Substitutions in a nanobody directed at an aprataxin-like protein

The starting design was a 119-residue nanobody, modelled with all three complementarity-determining regions (CDRs) against a largely helical surface of the aprataxin-like protein of Schizosaccharomyces pombe. Every structure and outcome here came from computing and comparing models of the complex, and none was measured.

Target sequence: MSVHKTNDAFKVLMNSAKEPIVEDIPKKYRKQSFRDNLKVYIESPESYKNVIYYDDDVVLVRDMFPKSKMHLLLMTRDPHLTHVHPLEIMMKHRSLVEKLVSYVQGDLSGLIFDEARNCLSQQLTNEALCNYIKVGFHAGPSMNNLHLHIMTLDHVSPSLKNSAHYISFTSPFFVKIDTPTSNLPTRGTLTSLFQEDLKCWRCGETFGRHFTKLKAHLQEEYDDWLDKSVSM

Starting binder: QLQLVETGGGLVKPGGSLRLSCVVSGFSSIFYKEAWVRQAPGKELEWVSSIGSGTSRTYYEDSVKGRFTISTDNAKNTLYLQMSSLKPEDTAVYYCARVIIMTNKIVYWGQGTQVTVSS

Structure prediction before any mutation:
Amino acid sequence: MSVHKTNDAFKVLMNSAKEPIVEDIPKKYRKQSFRDNLKVYIESPESYKNVIYYDDDVVLVRDMFPKSKMHLLLMTRDPHLTHVHPLEIMMKHRSLVEKLVSYVQGDLSGLIFDEARNCLSQQLTNEALCNYIKVGFHAGPSMNNLHLHIMTLDHVSPSLKNSAHYISFTSPFFVKIDTPTSNLPTRGTLTSLFQEDLKCWRCGETFGRHFTKLKAHLQEEYDDWLDKSVSM
Amino acid sequence: QLQLVETGGGLVKPGGSLRLSCVVSGFSSIFYKEAWVRQAPGKELEWVSSIGSGTSRTYYEDSVKGRFTISTDNAKNTLYLQMSSLKPEDTAVYYCARVIIMTNKIVYWGQGTQVTVSS
Repeated sequence: MSVHKTNDAFKVLMNSAKEPIVEDIPKKYRKQSFRDNLKVYIESPESYKNVIYYDDDVVLVRDMFPKSKMHLLLMTRDPHLTHVHPLEIMMKHRSLVEKLVSYVQGDLSGLIFDEARNCLSQQLTNEALCNYIKVGFHAGPSMNNLHLHIMTLDHVSPSLKNSAHYISFTSPFFVKIDTPTSNLPTRGTLTSLFQEDLKCWRCGETFGRHFTKLKAHLQEEYDDWLDKSVSM
Repeated sequence: QLQLVETGGGLVKPGGSLRLSCVVSGFSSIFYKEAWVRQAPGKELEWVSSIGSGTSRTYYEDSVKGRFTISTDNAKNTLYLQMSSLKPEDTAVYYCARVIIMTNKIVYWGQGTQVTVSS
């Protein structure tokens, strides 16, 4: 078992009277910073230009790798809750759920709709946007700090790079914030979803596993939706 | 296609009770709330009650507070209005409505159900 490496590389190498040389530290003891990439936003939101709102309780930030034309993250700053699994939040921390929903529906709604218009089209009405924005958690997030996704439905983005990205936002792996607790998925029960054929979320057309064809189709679906939404 | 279908209206004596139901089919959005509105003969449309999506926040018009209760059953896609201690002044057509939260604009409503409170 190579994993009994112990979290204690410190004792042999680092508890010392002398500073360790970074390049000599084994890779498993290097900081795993990608899972903590979001932590900086809740610690120092004032320092980041992609933060579009913050107060003592929450941060609203643009995802650096958006999976739709608009993709925002709403994050609690509460240190006791930021590392809690989103399904546990949905089951056991209903006051935070209600707070986040209230921010989205109230204080942040103008910012969200303005951002959507900036990313999509200035001609879009609030009514059109109400029907084109989804809000939810991933059932199995890859980043450690709790983040609520607020994004447009299109999935038209250079950062949508593989089938797993798409499926994670268009399947039950994406748990809408208003999902009743009785309907929540069980942790770890959703992995088979990532093996399913690709299907357009809007029209239902299937693409097998051909991601490039799906991407081209999503652009056509977006153009159609936009044309119908602004020409009315 | 969104549909809102109200049932449960009828004739009832003062002091009586009714439960209105509204089955909602179609898509949902966190930016909508569900509401009951009513229109008495010769009167303007009046808000009765609303309930927010994803929150437990409710609103009641002053004249119905303590007598009416709004609720939802998400498993059945149904909005309810439990009415008790009914008064002749409650006589109206009652509509189930879907409302944009940020503007209070009614964007969908049903055919309505008649409630008549009379001796």

Numbering runs sequentially along each chain, without an antibody scheme. In CDR1, Ile30 and Phe31 lay against a hydrophobic target patch that included Val101, Val104, Phe113, Ile133 and Val135. CDR2 met target Val101, Gln105 and Asp178, while CDR3 reached from target Gln105 to Glu127. Each design was made from the best so far, called the parent.

The first design carried p.Ser53Pro in CDR2, where serine hydrogen-bonded to target Asp178 and, through its backbone, to Gln105. The binder bearing it was predicted to hold the target about as well as the parent, which was retained. Proline rested against Asp178 but made neither bond, suggesting that these bonds added little net stability.

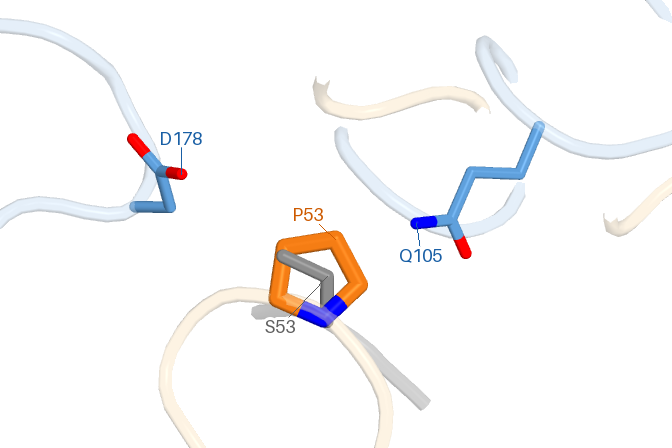
The p.Ser53Pro site with target Gln105 and Asp178, showing the old side chain in gray, the new one in orange and target residues in blue. Dashes in these pictures mark polar contacts in a single prediction; some don't hold up in repeat predictions, and the text doesn't count them.

Next came p.Gly54Val, at a CDR2 glycine that only grazed target Glu98, Val101 and Asp178. With valine installed, the design was predicted to be a superior binder, and it became the parent. Valine packed against target Val101 and Asp178, probably covering surface that glycine left open, although binder Ser53 lost its bond to Gln105 and binder Thr55 its contact with Val101.

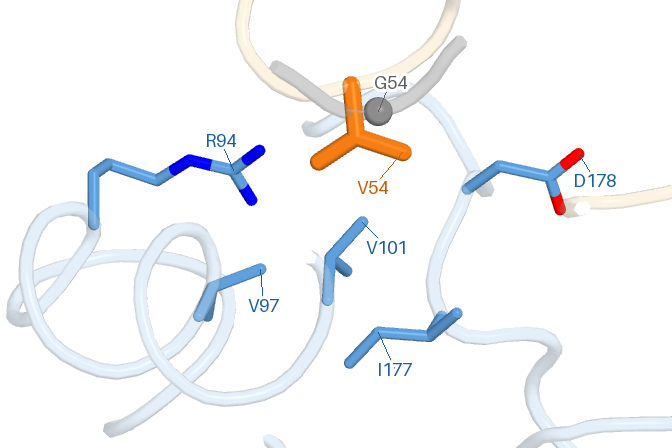
The p.Gly54Val site with target Val97, Val101, Ile177 and Asp178.

The third design combined p.Phe27Tyr in CDR1 with p.Val107Glu in CDR3, whose original residues touched target Asn131 and Glu127, respectively. When both were applied, predicted binding went down slightly, and the parent stayed. Tyrosine added contact with target Leu153 and a hydrogen bond to the Ile133 backbone, but the new glutamate lay close to target Glu127. Repulsion between like charges may have outweighed those additions.

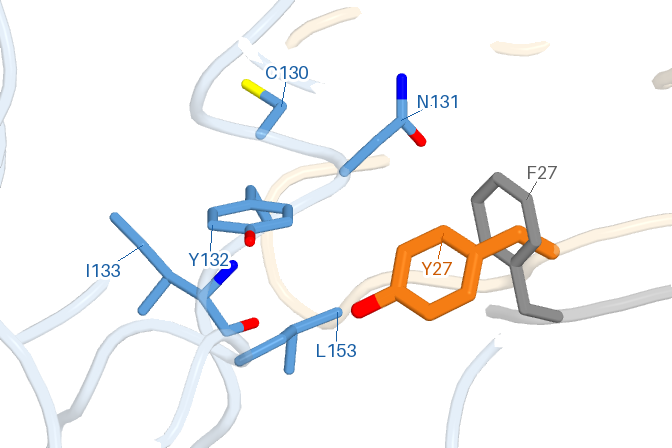
The p.Phe27Tyr site with target Asn131, Ile133 and Leu153.

The fourth design paired p.Phe31Ile in CDR1 with p.Ile101His in CDR3. The phenylalanine had nestled among target Val104, Phe113, Cys130 and Ile133, and the isoleucine against Gln105. What the pair produced in the model was much weaker binding, so it was dropped. Binder Ile31 reached target Val135 but lost Val104, while binder His101 hydrogen-bonded to Gln105. Nearby, binder Ser29 and Tyr32 lost their hydrogen bonds to the target. Removing the ring may have unsettled CDR1, though neither substitution could be blamed alone.

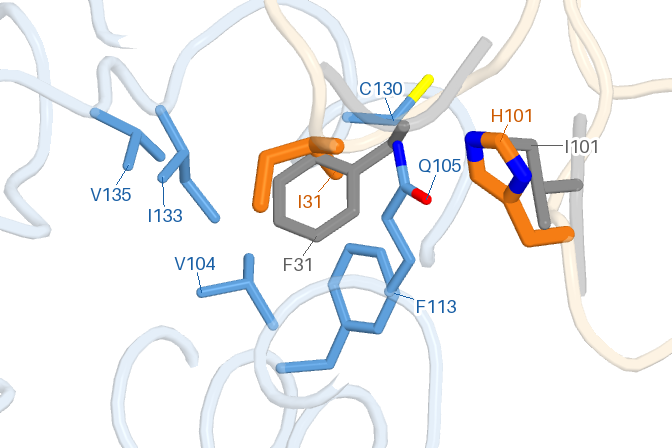
The p.Phe31Ile and p.Ile101His sites with target Val104, Gln105, Phe113, Cys130, Ile133 and Val135.

Another pair, p.Phe31Val and p.Val54Trp, replaced the same phenylalanine and the valine lying on target Val101 and Asp178. With these made, the binder was expected to bind far worse, and the parent was kept. The nanobody could not be placed reliably, so no new contacts could be assigned. A cavity at position 31, crowding at position 54, or both might have been responsible.

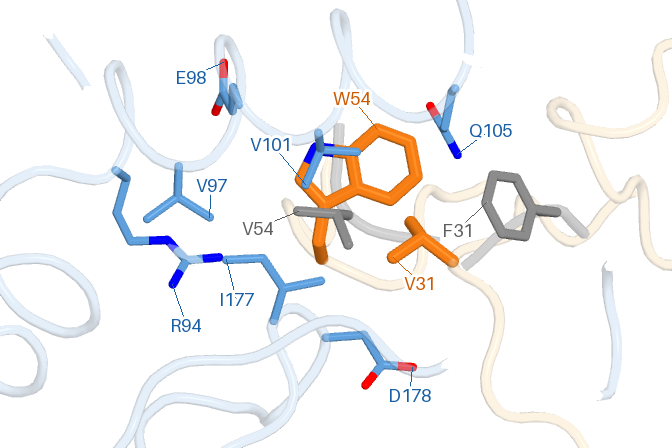
The p.Val54Trp and p.Phe31Val substitutions with target Glu98, Val101, Gln105 and Asp178.

The sixth design joined p.Ser28Thr, at a CDR1 serine that brushed target Asp178, to p.Val54Ile, at the valine against Val101 and Asp178. As modelled, the pair was essentially neutral for binding and was not adopted. Both new residues kept the same partners, so their extra carbon atoms apparently found little more to cover.

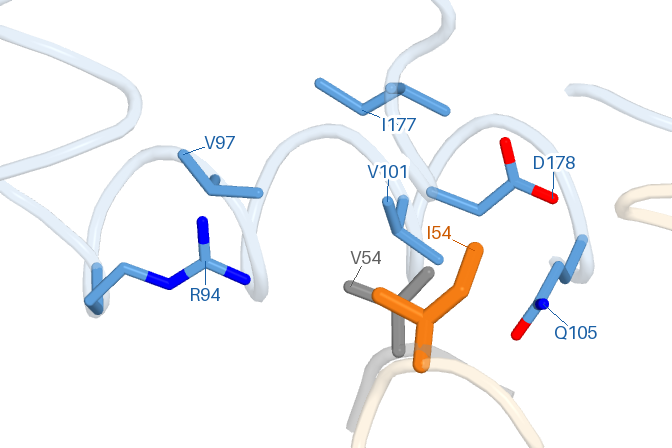
The p.Val54Ile site with target Val97, Val101, Gln105 and Asp178.

The seventh design introduced p.Gly52Thr in CDR2 and p.Met102Leu in CDR3. The glycine had no lasting target contact, whereas the methionine lay on target Ser109 and Phe113. The binder bearing both was predicted to hold the target better than the parent and replaced it. Threonine only skimmed target Gln105, and leucine stayed on Phe113. Elsewhere, binder Phe31 gained target Val135, binder Ile30 exchanged Val101 for Asp178, and binder Ser53 recovered its bond to Gln105, although binder Lys105 lost its salt bridge to Glu127. The loops may have seated more snugly, but the credit belonged to the pair.

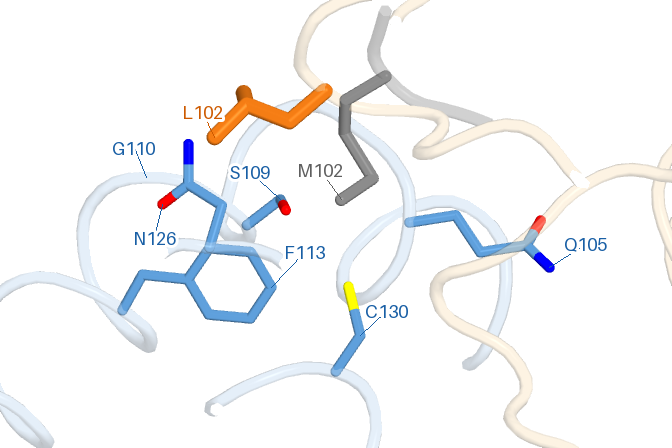
The p.Met102Leu site with target Ser109, Gly110 and Phe113.

On this parent, p.Ser53Pro was tried again, with the serine now bonded only to target Gln105, through its backbone. With proline installed, the design was computed to be a roughly equivalent binder, and serine stayed. The backbone bond survived, consistent with a small role for the serine side chain.

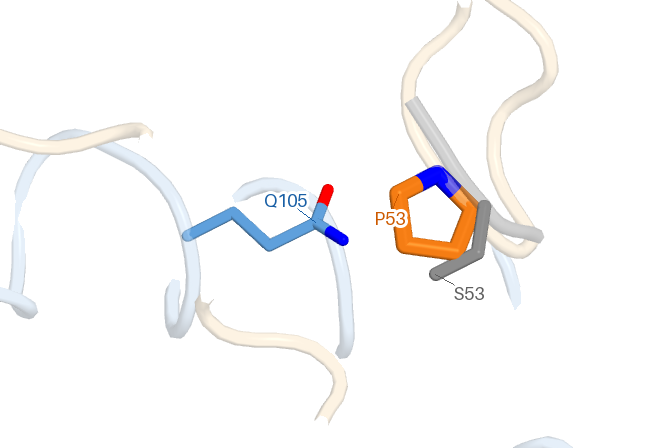
The p.Ser53Pro site with target Gln105.

The ninth design combined p.Phe27Tyr with p.Arg57Gln. The phenylalanine touched target Asn131, and the CDR2 arginine hydrogen-bonded to target Ser102. When both were applied, predicted binding stayed about level, and neither was kept. Tyrosine remained on Asn131, while glutamine scarcely reached Ser102. This apparent tolerance of tyrosine pointed, without proof, to the glutamate as the third design's liability.

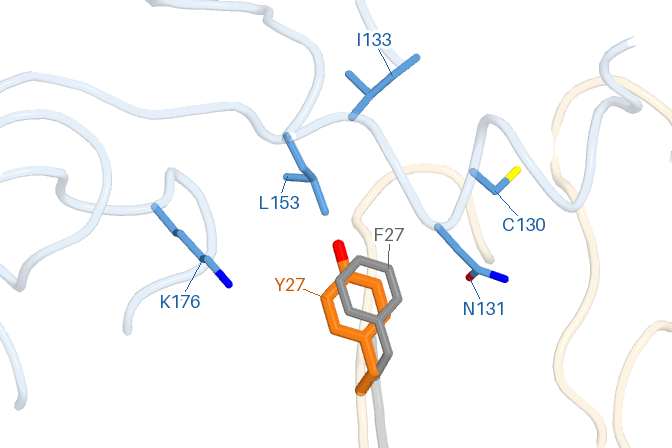
The p.Phe27Tyr site with target Cys130, Asn131, Ile133 and Leu153.

In CDR3, p.Tyr108Lys replaced a tyrosine that hydrogen-bonded to target Glu127 and Asn131. What it produced was virtually unaltered predicted binding, and the parent stood. Lysine found no stable partner. The lost bonds may have been worth little, as is common where water can take their place.

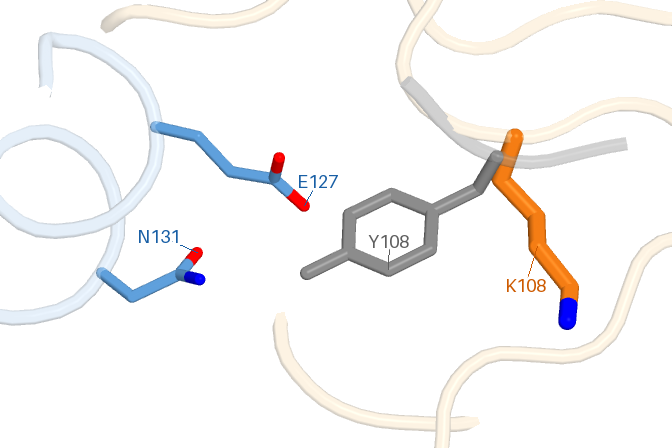
The p.Tyr108Lys site with target Glu127 and Asn131.

The eleventh design carried p.Thr58Ile, at a CDR2 threonine with no persistent target contact. With this substitution made, the binder was expected to bind slightly better, and it became the parent. Isoleucine did not engage the target either, so the contacts left the small gain unexplained.

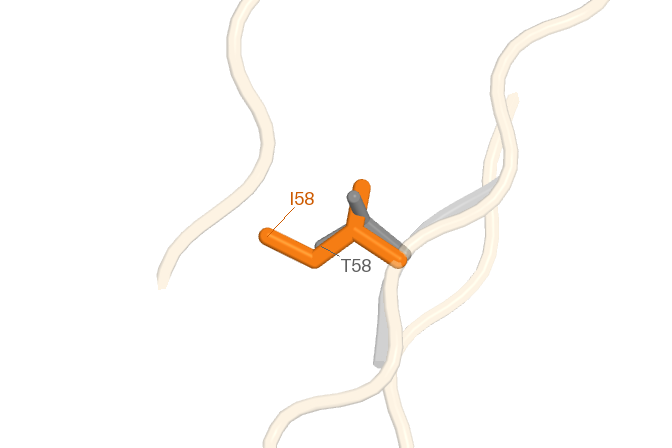
The p.Thr58Ile site, with no target residue near enough to be drawn.

Then p.Phe27Asn removed the CDR1 ring that leaned on target Asn131. Judged by the prediction, it made little difference to binding, and phenylalanine was retained. Asparagine held no regular contact, while binder Tyr108 gained packing against target Glu127. The ring at position 27 therefore seemed dispensable.

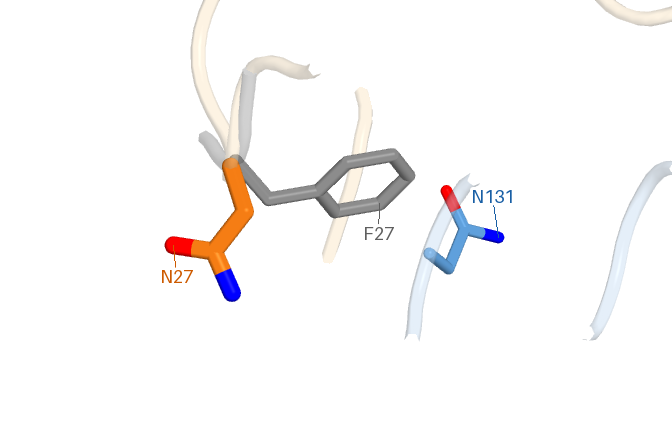
The p.Phe27Asn site with target Asn131.

The thirteenth design paired p.Val54Ile, at the valine on target Val101 and Asp178, with p.Thr103Asn, at a CDR3 threonine that grazed target Asn126. The binder bearing them was predicted to hold about as well as the parent, which remained. Isoleucine additionally reached target Ile177, and asparagine stayed marginal. Again, bulk beyond valine appeared to offer no advantage.

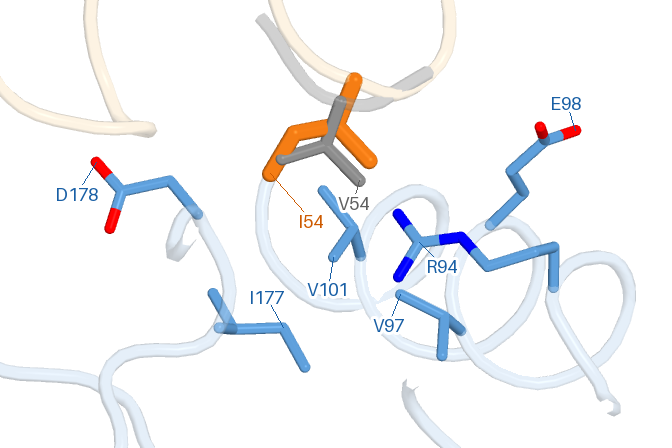
The p.Val54Ile site with target Glu98, Val101, Ile177 and Asp178.

The fourteenth design carried p.Phe31Met alone, replacing the ring set among target Val104, Phe113, Cys130, Ile133 and Val135. With methionine installed, it was predicted to be an inferior binder and was set aside. Methionine gained target Ser109 but lost the strand residues Ile133 and Val135. A broad, rigid ring probably spanned this pocket better than a flexible or smaller side chain, in keeping with the designs containing isoleucine or valine there.

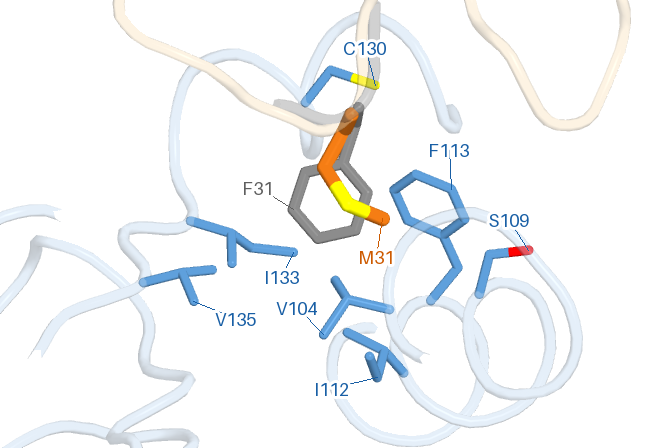
The p.Phe31Met site with target Val104, Ser109, Phe113, Cys130, Ile133 and Val135.

The best design overall was the eleventh, carrying p.Gly52Thr, p.Gly54Val, p.Thr58Ile and p.Met102Leu. It was predicted to bind far better than the start, and its interface was modelled with confidence.

Final binder: QLQLVETGGGLVKPGGSLRLSCVVSGFSSIFYKEAWVRQAPGKELEWVSSITSVTSRIYYEDSVKGRFTISTDNAKNTLYLQMSSLKPEDTAVYYCARVIILTNKIVYWGQGTQVTVSS

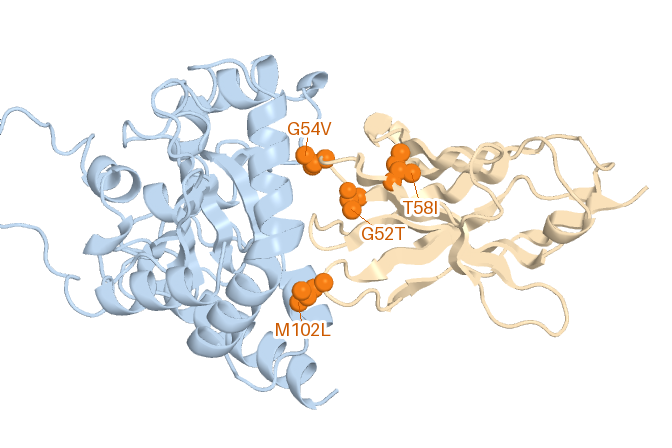
The whole final complex, with the target pale blue, the binder pale orange and side chains that differ from the start as orange spheres.

For this target, the predictions favor a hydrophobic core built from binder Ile30 and Phe31, with the aromatic ring reaching from target Val104 and Phe113 to Ile133 and Val135. Around it, the best model had hydrogen bonds from binder Ser29 and Tyr32 to target Cys130 and Asn131, and from the backbones of binder Ile30 and Ser53 to target Gln105. The predictions also favor valine or isoleucine at binder position 54 against target Val101, binder Thr52 together with Leu102 against target Phe113, and, slightly, binder Ile58. Binder positions 27, 53 and 108 tolerated change. The predictions argue against giving up the ring at position 31 and, less certainly because these came only in pairs, against tryptophan at 54, histidine at 101, or an acidic residue at 107 beside target Glu127.